Changing a minibinder against a CARD domain-containing protein

The target was a CARD domain-containing protein from Characoidei, possibly just one domain of it.

Target sequence: MLYDNCIIFDCFHSGVEFVDRFRADLIERVVSVEPILDEMLQLIGVDKYSKVRQAKTSQEKMRELYIILDGGGQKLKEEFYRSLLKHEEFLLFKGEIKLI

Starting binder: QKEIIKLAKSVFTQMEKMAELMSSDNSFYFELAIGVAVYMVKQMIKNGKSPKEIKKFLKKTLKKFKKMAKEALNQ

Structure prediction before any mutation:
């Protein structure tokens, strides 16, 4: 079934596994946290959104976000991953992609 | 459309196997690139892009990925 192949693509590149595995890299390297956070507002609520937004540096924002992700389970990590891929698509495209 | 999904699966499997060989410093970027490539193909399918366009993207992406992976492994 064609849609099973799409599900298989998701299994090959699990968002939860990526987010857990690359925690340190994501904290260090994600600079534009706010566009991702904005997409997550409806899932995390205003109080958590505001706490992350108030942090002064991208690293501090990512650390606060990870506290939320760790408490929010697999669905929240998958939504974070999906948003991350969306925004990295723009960065890779605009920055003359070295890999893609 | 079934043929394009099979091709995409083959391409991503090759990329994932190469990414597994990377050092920890490189693995983040190669795994992120795979994720972005998967996302883009899914968006192309959803948006009705032609099989020819999707195949072109997959071939270009795999070629560039192989080149960069070989260079990283030789370092």
């Amino acid at each position: 079934m064609l849609y099973d192949n799409c599900i298989i693509f998701d299994c090959f590149h699990s968002g939860v596994e990526f987010v857990d595995r690359f925690r340190a890299d994501l904290i260090e390297r994600v600079v534009s946290v706010e566009p991702i956070l904005d997409e997550m507002l409806q899932l995390i609520g205003v109080d958590k959104y505001s706490k992350v937004r108030q942090a002064k540096t991208s690293q501090e924002k990512m650390r606060e976000l990870y506290i939320i992700l760790d408490g929010g389970g697999q669905k929240l990590k998958e939504e974070f991953y999906r948003s991350l891929l969306k925004h990295e698509e723009f960065l890779l495209f605009k920055g003359e992609i070295k890999l893609i | 459309q079934k043929e394009i999904i099979k091709l995409a699966k083959s391409v991503f499997t090759q990329m994932e196997k190469m990414a597994e060989l990377m050092s920890s410093d490189n693995s983040f970027y190669f795994e992120l690139a795979i994720g972005v490539a998967v996302y883009m193909v899914k968006q192309m399918i959803k948006n009705g892009k032609s099989p020819k366009e999707i195949k072109k993207f997959l071939k270009k992406t795999l070629k560039k990925f192989k080149k960069m992976a070989k260079e990283a492994l030789n370092q």

Every structure and binding outcome described here was predicted by computer rather than measured.

Round 1. The starting binder, the first template, received Q1M at its tip, T13M in helix 1 and F30Y in helix 2. Only T13 had reached the target, grazing its F12. With these changes, the binder was expected to bind about as tightly, and the template stayed. None of the new side chains made steady contact, although the pose shifted.

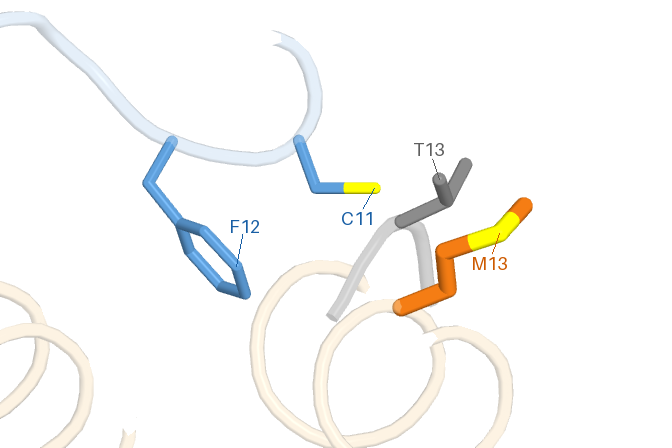
T13M beside target C11 and F12, with the old side chain gray, the new one orange and target residues blue. Here and below, any dashes link polar atoms that lie close in one sampled model; the discussion ignores those that don't recur across predictions.

Round 2. M40R and K42E altered helix 2, where M40 had no steady partner and K42 formed a salt bridge with target D10. Edited this way, the binder was predicted to bind more strongly, and it became the template. R40 paired with target E88 and rested against I100, while E42 lay against target C6 and F9. These gains may have outweighed placing E42 near the likewise negative D10.

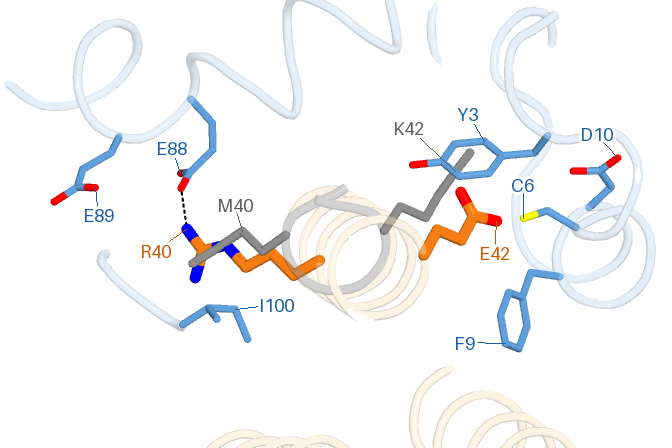
K42E and M40R with target C6, F9, D10, E88 and I100.

Round 3. F12R in helix 1 came with V36A and Q43N in helix 2. Binder F12 had contacted target F9 and F12, V36 had met E88 and I100, and Q43 had grazed Y3. The variant's modelled grip loosened. R12 hydrogen-bonded to the backbone of target F9 but lost target F12, and A36 fell short of I100, suggesting a cost in nonpolar packing.

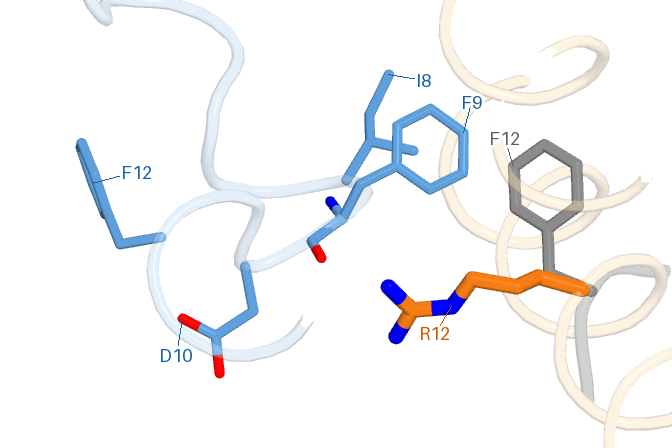
Binder F12R with target I8, F9, D10 and F12.

Round 4. I5N replaced a helix 1 residue touching target I8, and F28H replaced a helix 2 ring nestled among target F18, F22, D25, L26 and R29. When both were introduced, the predicted complex was far weaker. The binder could not be placed reliably, so its new contacts were unknown. Making two hydrophobic contacts more polar was a plausible cause.

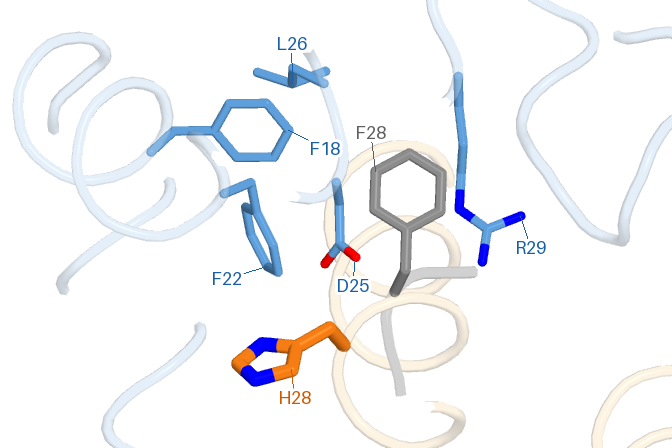
F28H with target F18, F22, D25, L26 and R29.

Round 5. L32F and R40K in helix 2 joined K64E in helix 3. L32 had touched target F18 and L92, R40 had engaged E88 and I100, and K64 had met L99. The set appeared to have little effect on predicted binding and was not kept. F32 spread across target F18, L84, L85, E88, L91 and F93. K40 traded its salt bridge for a hydrogen bond to the target I100 backbone, and E64 lost contact, so gains and losses may have cancelled.

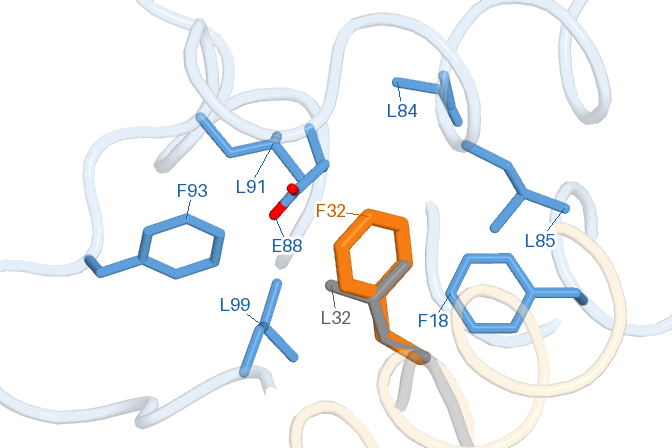
L32F among target F18, L84, L85, E88, L91 and F93.

Round 6. S27D and E31N moved a negative charge along helix 2. S27 had brushed target R21 and F22, while E31 had leaned on F18 and F22. Should both be made, recognition was predicted to continue much as before, so the template stayed. D27 formed a salt bridge with target R21, and N31 kept both aromatic neighbours, suggesting that this packing needed no charge.

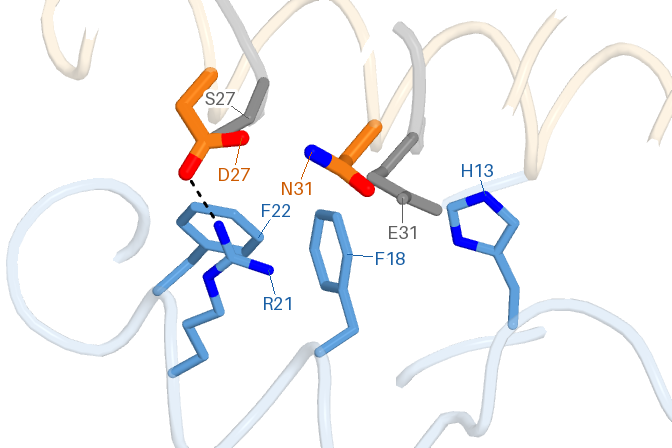
E31N and S27D with target H13, F18, R21 and F22.

Round 7. S27F, A33V and Y39W enlarged three helix 2 residues. S27 had skimmed target R21 and F22, A33 had touched L99, and Y39 had covered L85 and K86. With these changes, the binder was expected to bind less tightly. F27 and W39 lay against the same neighbours, while V33 switched to target L92. Other binder residues lost contacts with target F12, H13 and I100, perhaps because the bulk disturbed the fit.

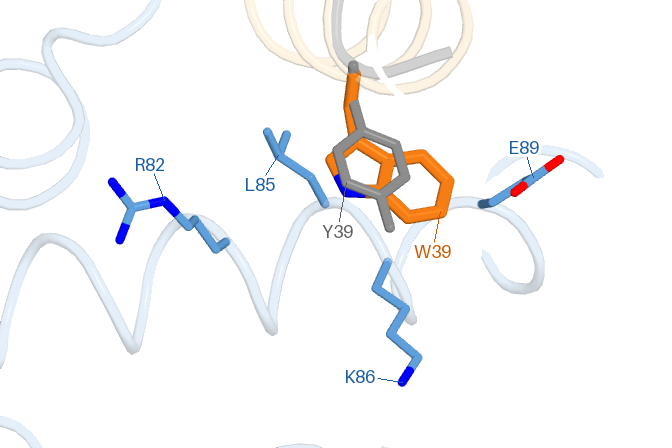
Y39W with target R82, L85, K86 and E89.

Round 8. Helix 2 received F30I, L32H and E42N. F30 had no steady partner, L32 had contacted target F18 and L92, and E42 had contacted C6 and F9. So edited, the binder was predicted to bind far less strongly. H32 sat against target F18 and L91 and hydrogen-bonded to the E88 backbone, while N42 lost F9. A polar ring in hydrophobic surroundings may have been costly, though its effect was not isolated.

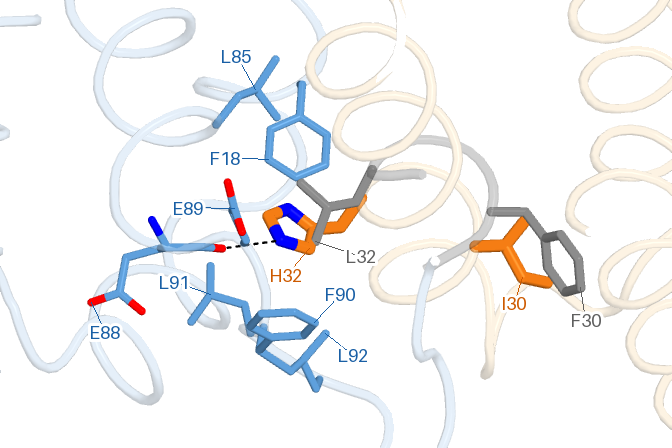
L32H and F30I with target F18, E88, L91 and L92.

Round 9. F28K and Y29E put charges in place of two helix 2 rings. F28 had occupied the patch around target F18, F22 and L26, while Y29 had hydrogen-bonded to target R29 and touched I97. The variant's computed grip loosened sharply. No dependable pose emerged, but charged side chains were probably poor substitutes on so oily a surface.

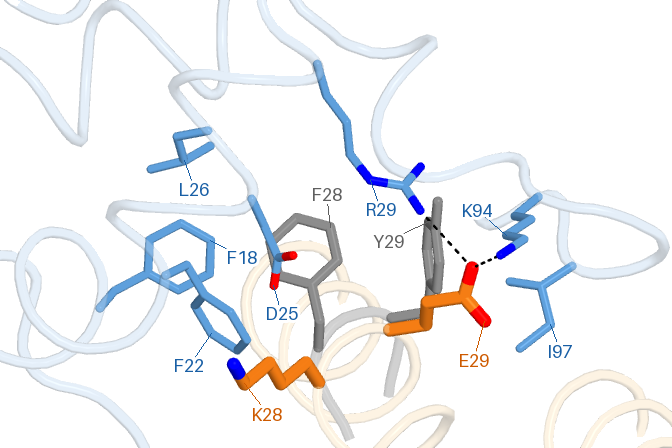
F28K and Y29E with target F18, F22, L26, R29 and I97.

Round 10. K64E and M68L altered helix 3, where both residues had touched target L99 and M68 also reached I97. When they were introduced, the predicted complex was about as tight, and neither was kept. E64 only grazed target K98, and L68 retained I97. New contacts from binder F30 and A33 to I97 may have offset those lost at L99.

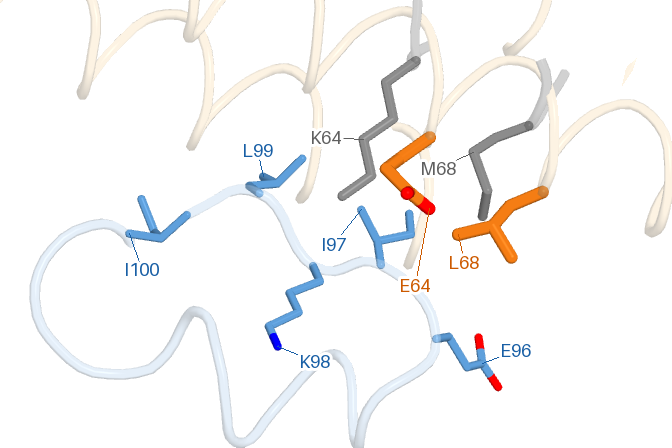
M68L and K64E with target I97, K98 and L99.

Round 11. F30K and Y39E added charges to helix 2. F30 had lacked steady contact, whereas Y39 had rested on target L85 and K86. The pair appeared to impair predicted binding. K30 brushed target I97, and E39 touched F9 and L85 but formed no salt bridge with K86. Losing tyrosine's broad face was one possible explanation.

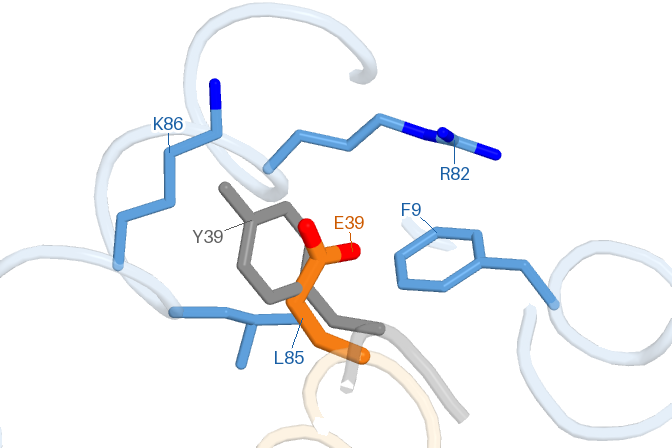
Y39E with target F9, R82, L85 and K86.

Round 12. G35A added a methyl group where helix 2 skimmed target H13, Y81 and L85, and K64L replaced a helix 3 contact with L99. Should both be made, recognition was expected to deteriorate. A35 pressed against target Y81 and L85, L64 merely grazed K98, and binder F57 and M68 lost target I100 and L99, respectively. Either change could have eased the binder away from the target's tail.

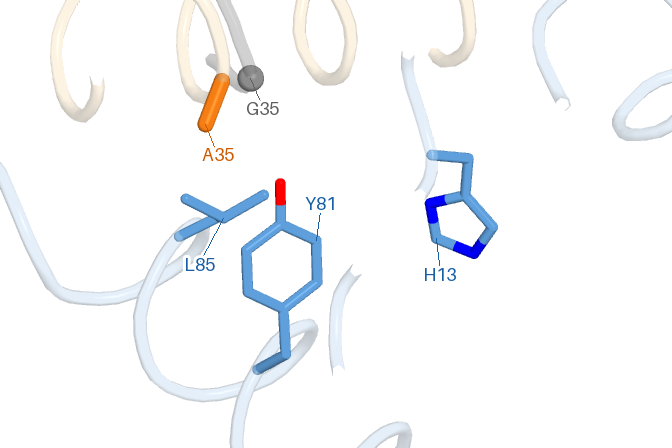
G35A with target H13, Y81 and L85.

Round 13. Y29F, F30R and L32V clustered in helix 2. Y29 had engaged target R29 and I97, F30 had no steady partner, and L32 had met F18 and L92. With this trio, the binder was expected to bind far less tightly. F29 still touched target R29 but lacked the hydrogen bond, R30 found no partner, and V32 contacted F18 and L91. The missing hydroxyl and shorter side chain at 32 may both have mattered.

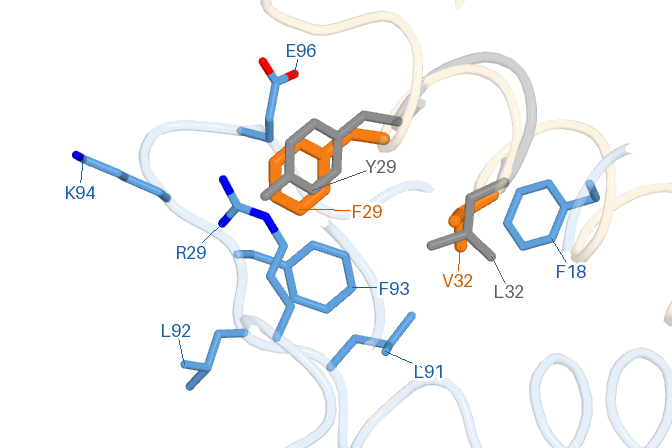
Y29F and L32V with target F18, R29, L91, L92 and F93.

Round 14. F12I in helix 1 accompanied E42F in helix 2. Binder F12 had lain against target F9 and F12, and E42 against C6 and F9. Edited this way, the binder was predicted to bind less strongly. I12 made no steady contact, and F42 kept only target F9. Removing the like charge near target D10 apparently did not repay the lost packing.

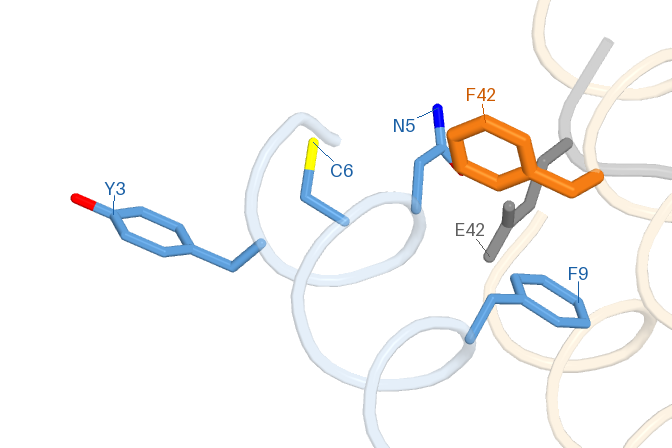
E42F with target Y3, N5, C6 and F9.

Round 15. V38G, Q43K and K46E altered the later turns of helix 2. V38 had touched target F9, and the others had brushed Y3. The variant's modelled grip neither tightened nor loosened appreciably, so the template stayed. G38 only grazed target I8 and F9, K43 and E46 had no steady partners, and binder R40 switched from target E88 to E89. The contacts did not explain why less packing was tolerated.

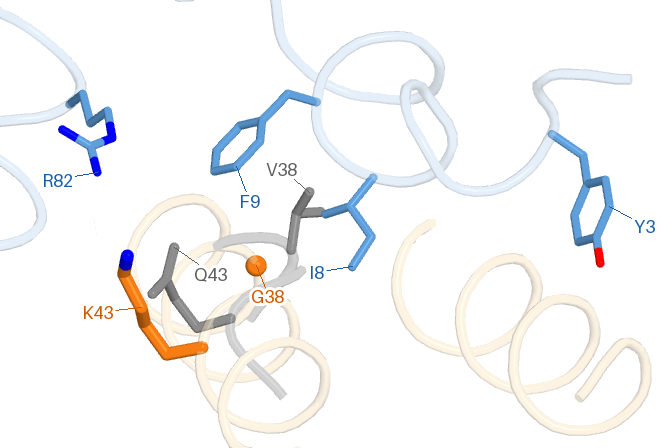
V38G and Q43K with target Y3, I8, F9 and R82.

Round 16. F28M, E31N and L32F changed three helix 2 residues around target F18. F28 had also touched F22, D25, L26 and R29, E31 had touched F22, and L32 had touched L92. When they were introduced, the predicted complex was tighter, and this variant became the template. M28 exchanged target R29 for L91, N31 kept its neighbours, and F32 added L84, L85, E88 and L91. Binder S27 also gained a hydrogen bond to target R21. Fuller packing probably helped, but L32F and E31N had each appeared in neutral sets, so no single change could take the credit.

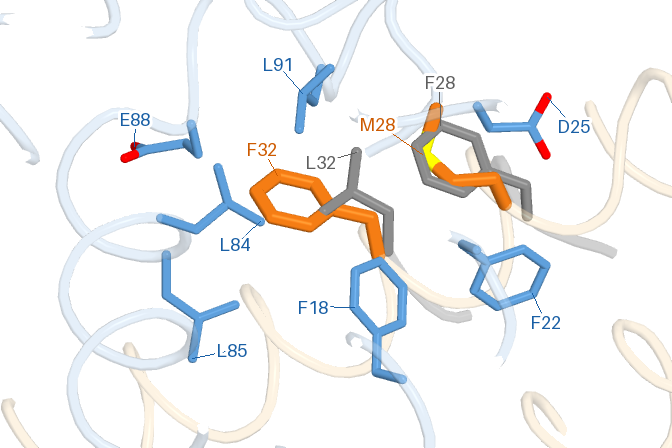
F28M and L32F with target F18, F22, L84, L85, E88 and L91.

The best design overall came from round 16. It carried F28M, E31N, L32F, M40R and K42E, and was predicted to bind far better than the start, with a confidently modelled interface.

Final binder: QKEIIKLAKSVFTQMEKMAELMSSDNSMYFNFAIGVAVYRVEQMIKNGKSPKEIKKFLKKTLKKFKKMAKEALNQ

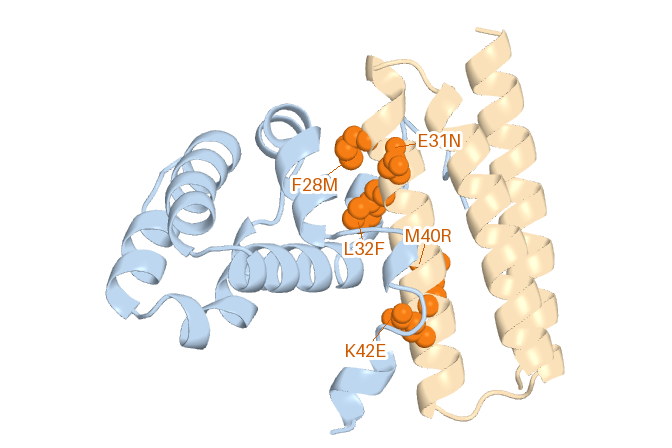
The final complex, with the target pale blue, the binder pale orange and side chains that differ from the start as orange spheres.

The predictions favored an interface carried by binder helix 2, with large hydrophobic side chains at 28 and 32 covering target F18, F22 and the nearby leucines. Methionine and phenylalanine, alongside asparagine at 31, made the best combination tried. They also favored keeping tyrosine at 29 to hydrogen-bond with target R29, tyrosine at 39 against L85 and K86, valine at 36 against I100, and helix 1's phenylalanine at 12 against target F9 and F12. Arginine at 40, bridging to target E88, helped when paired with glutamate at 42.

The clearest thing to avoid was a polar or charged residue at binder position 28 or 32. Sets that shrank 32 or 36, removed the ring at 12, replaced either tyrosine or enlarged G35 also fared worse. Because every round combined changes, these preferences for individual positions remained inferences.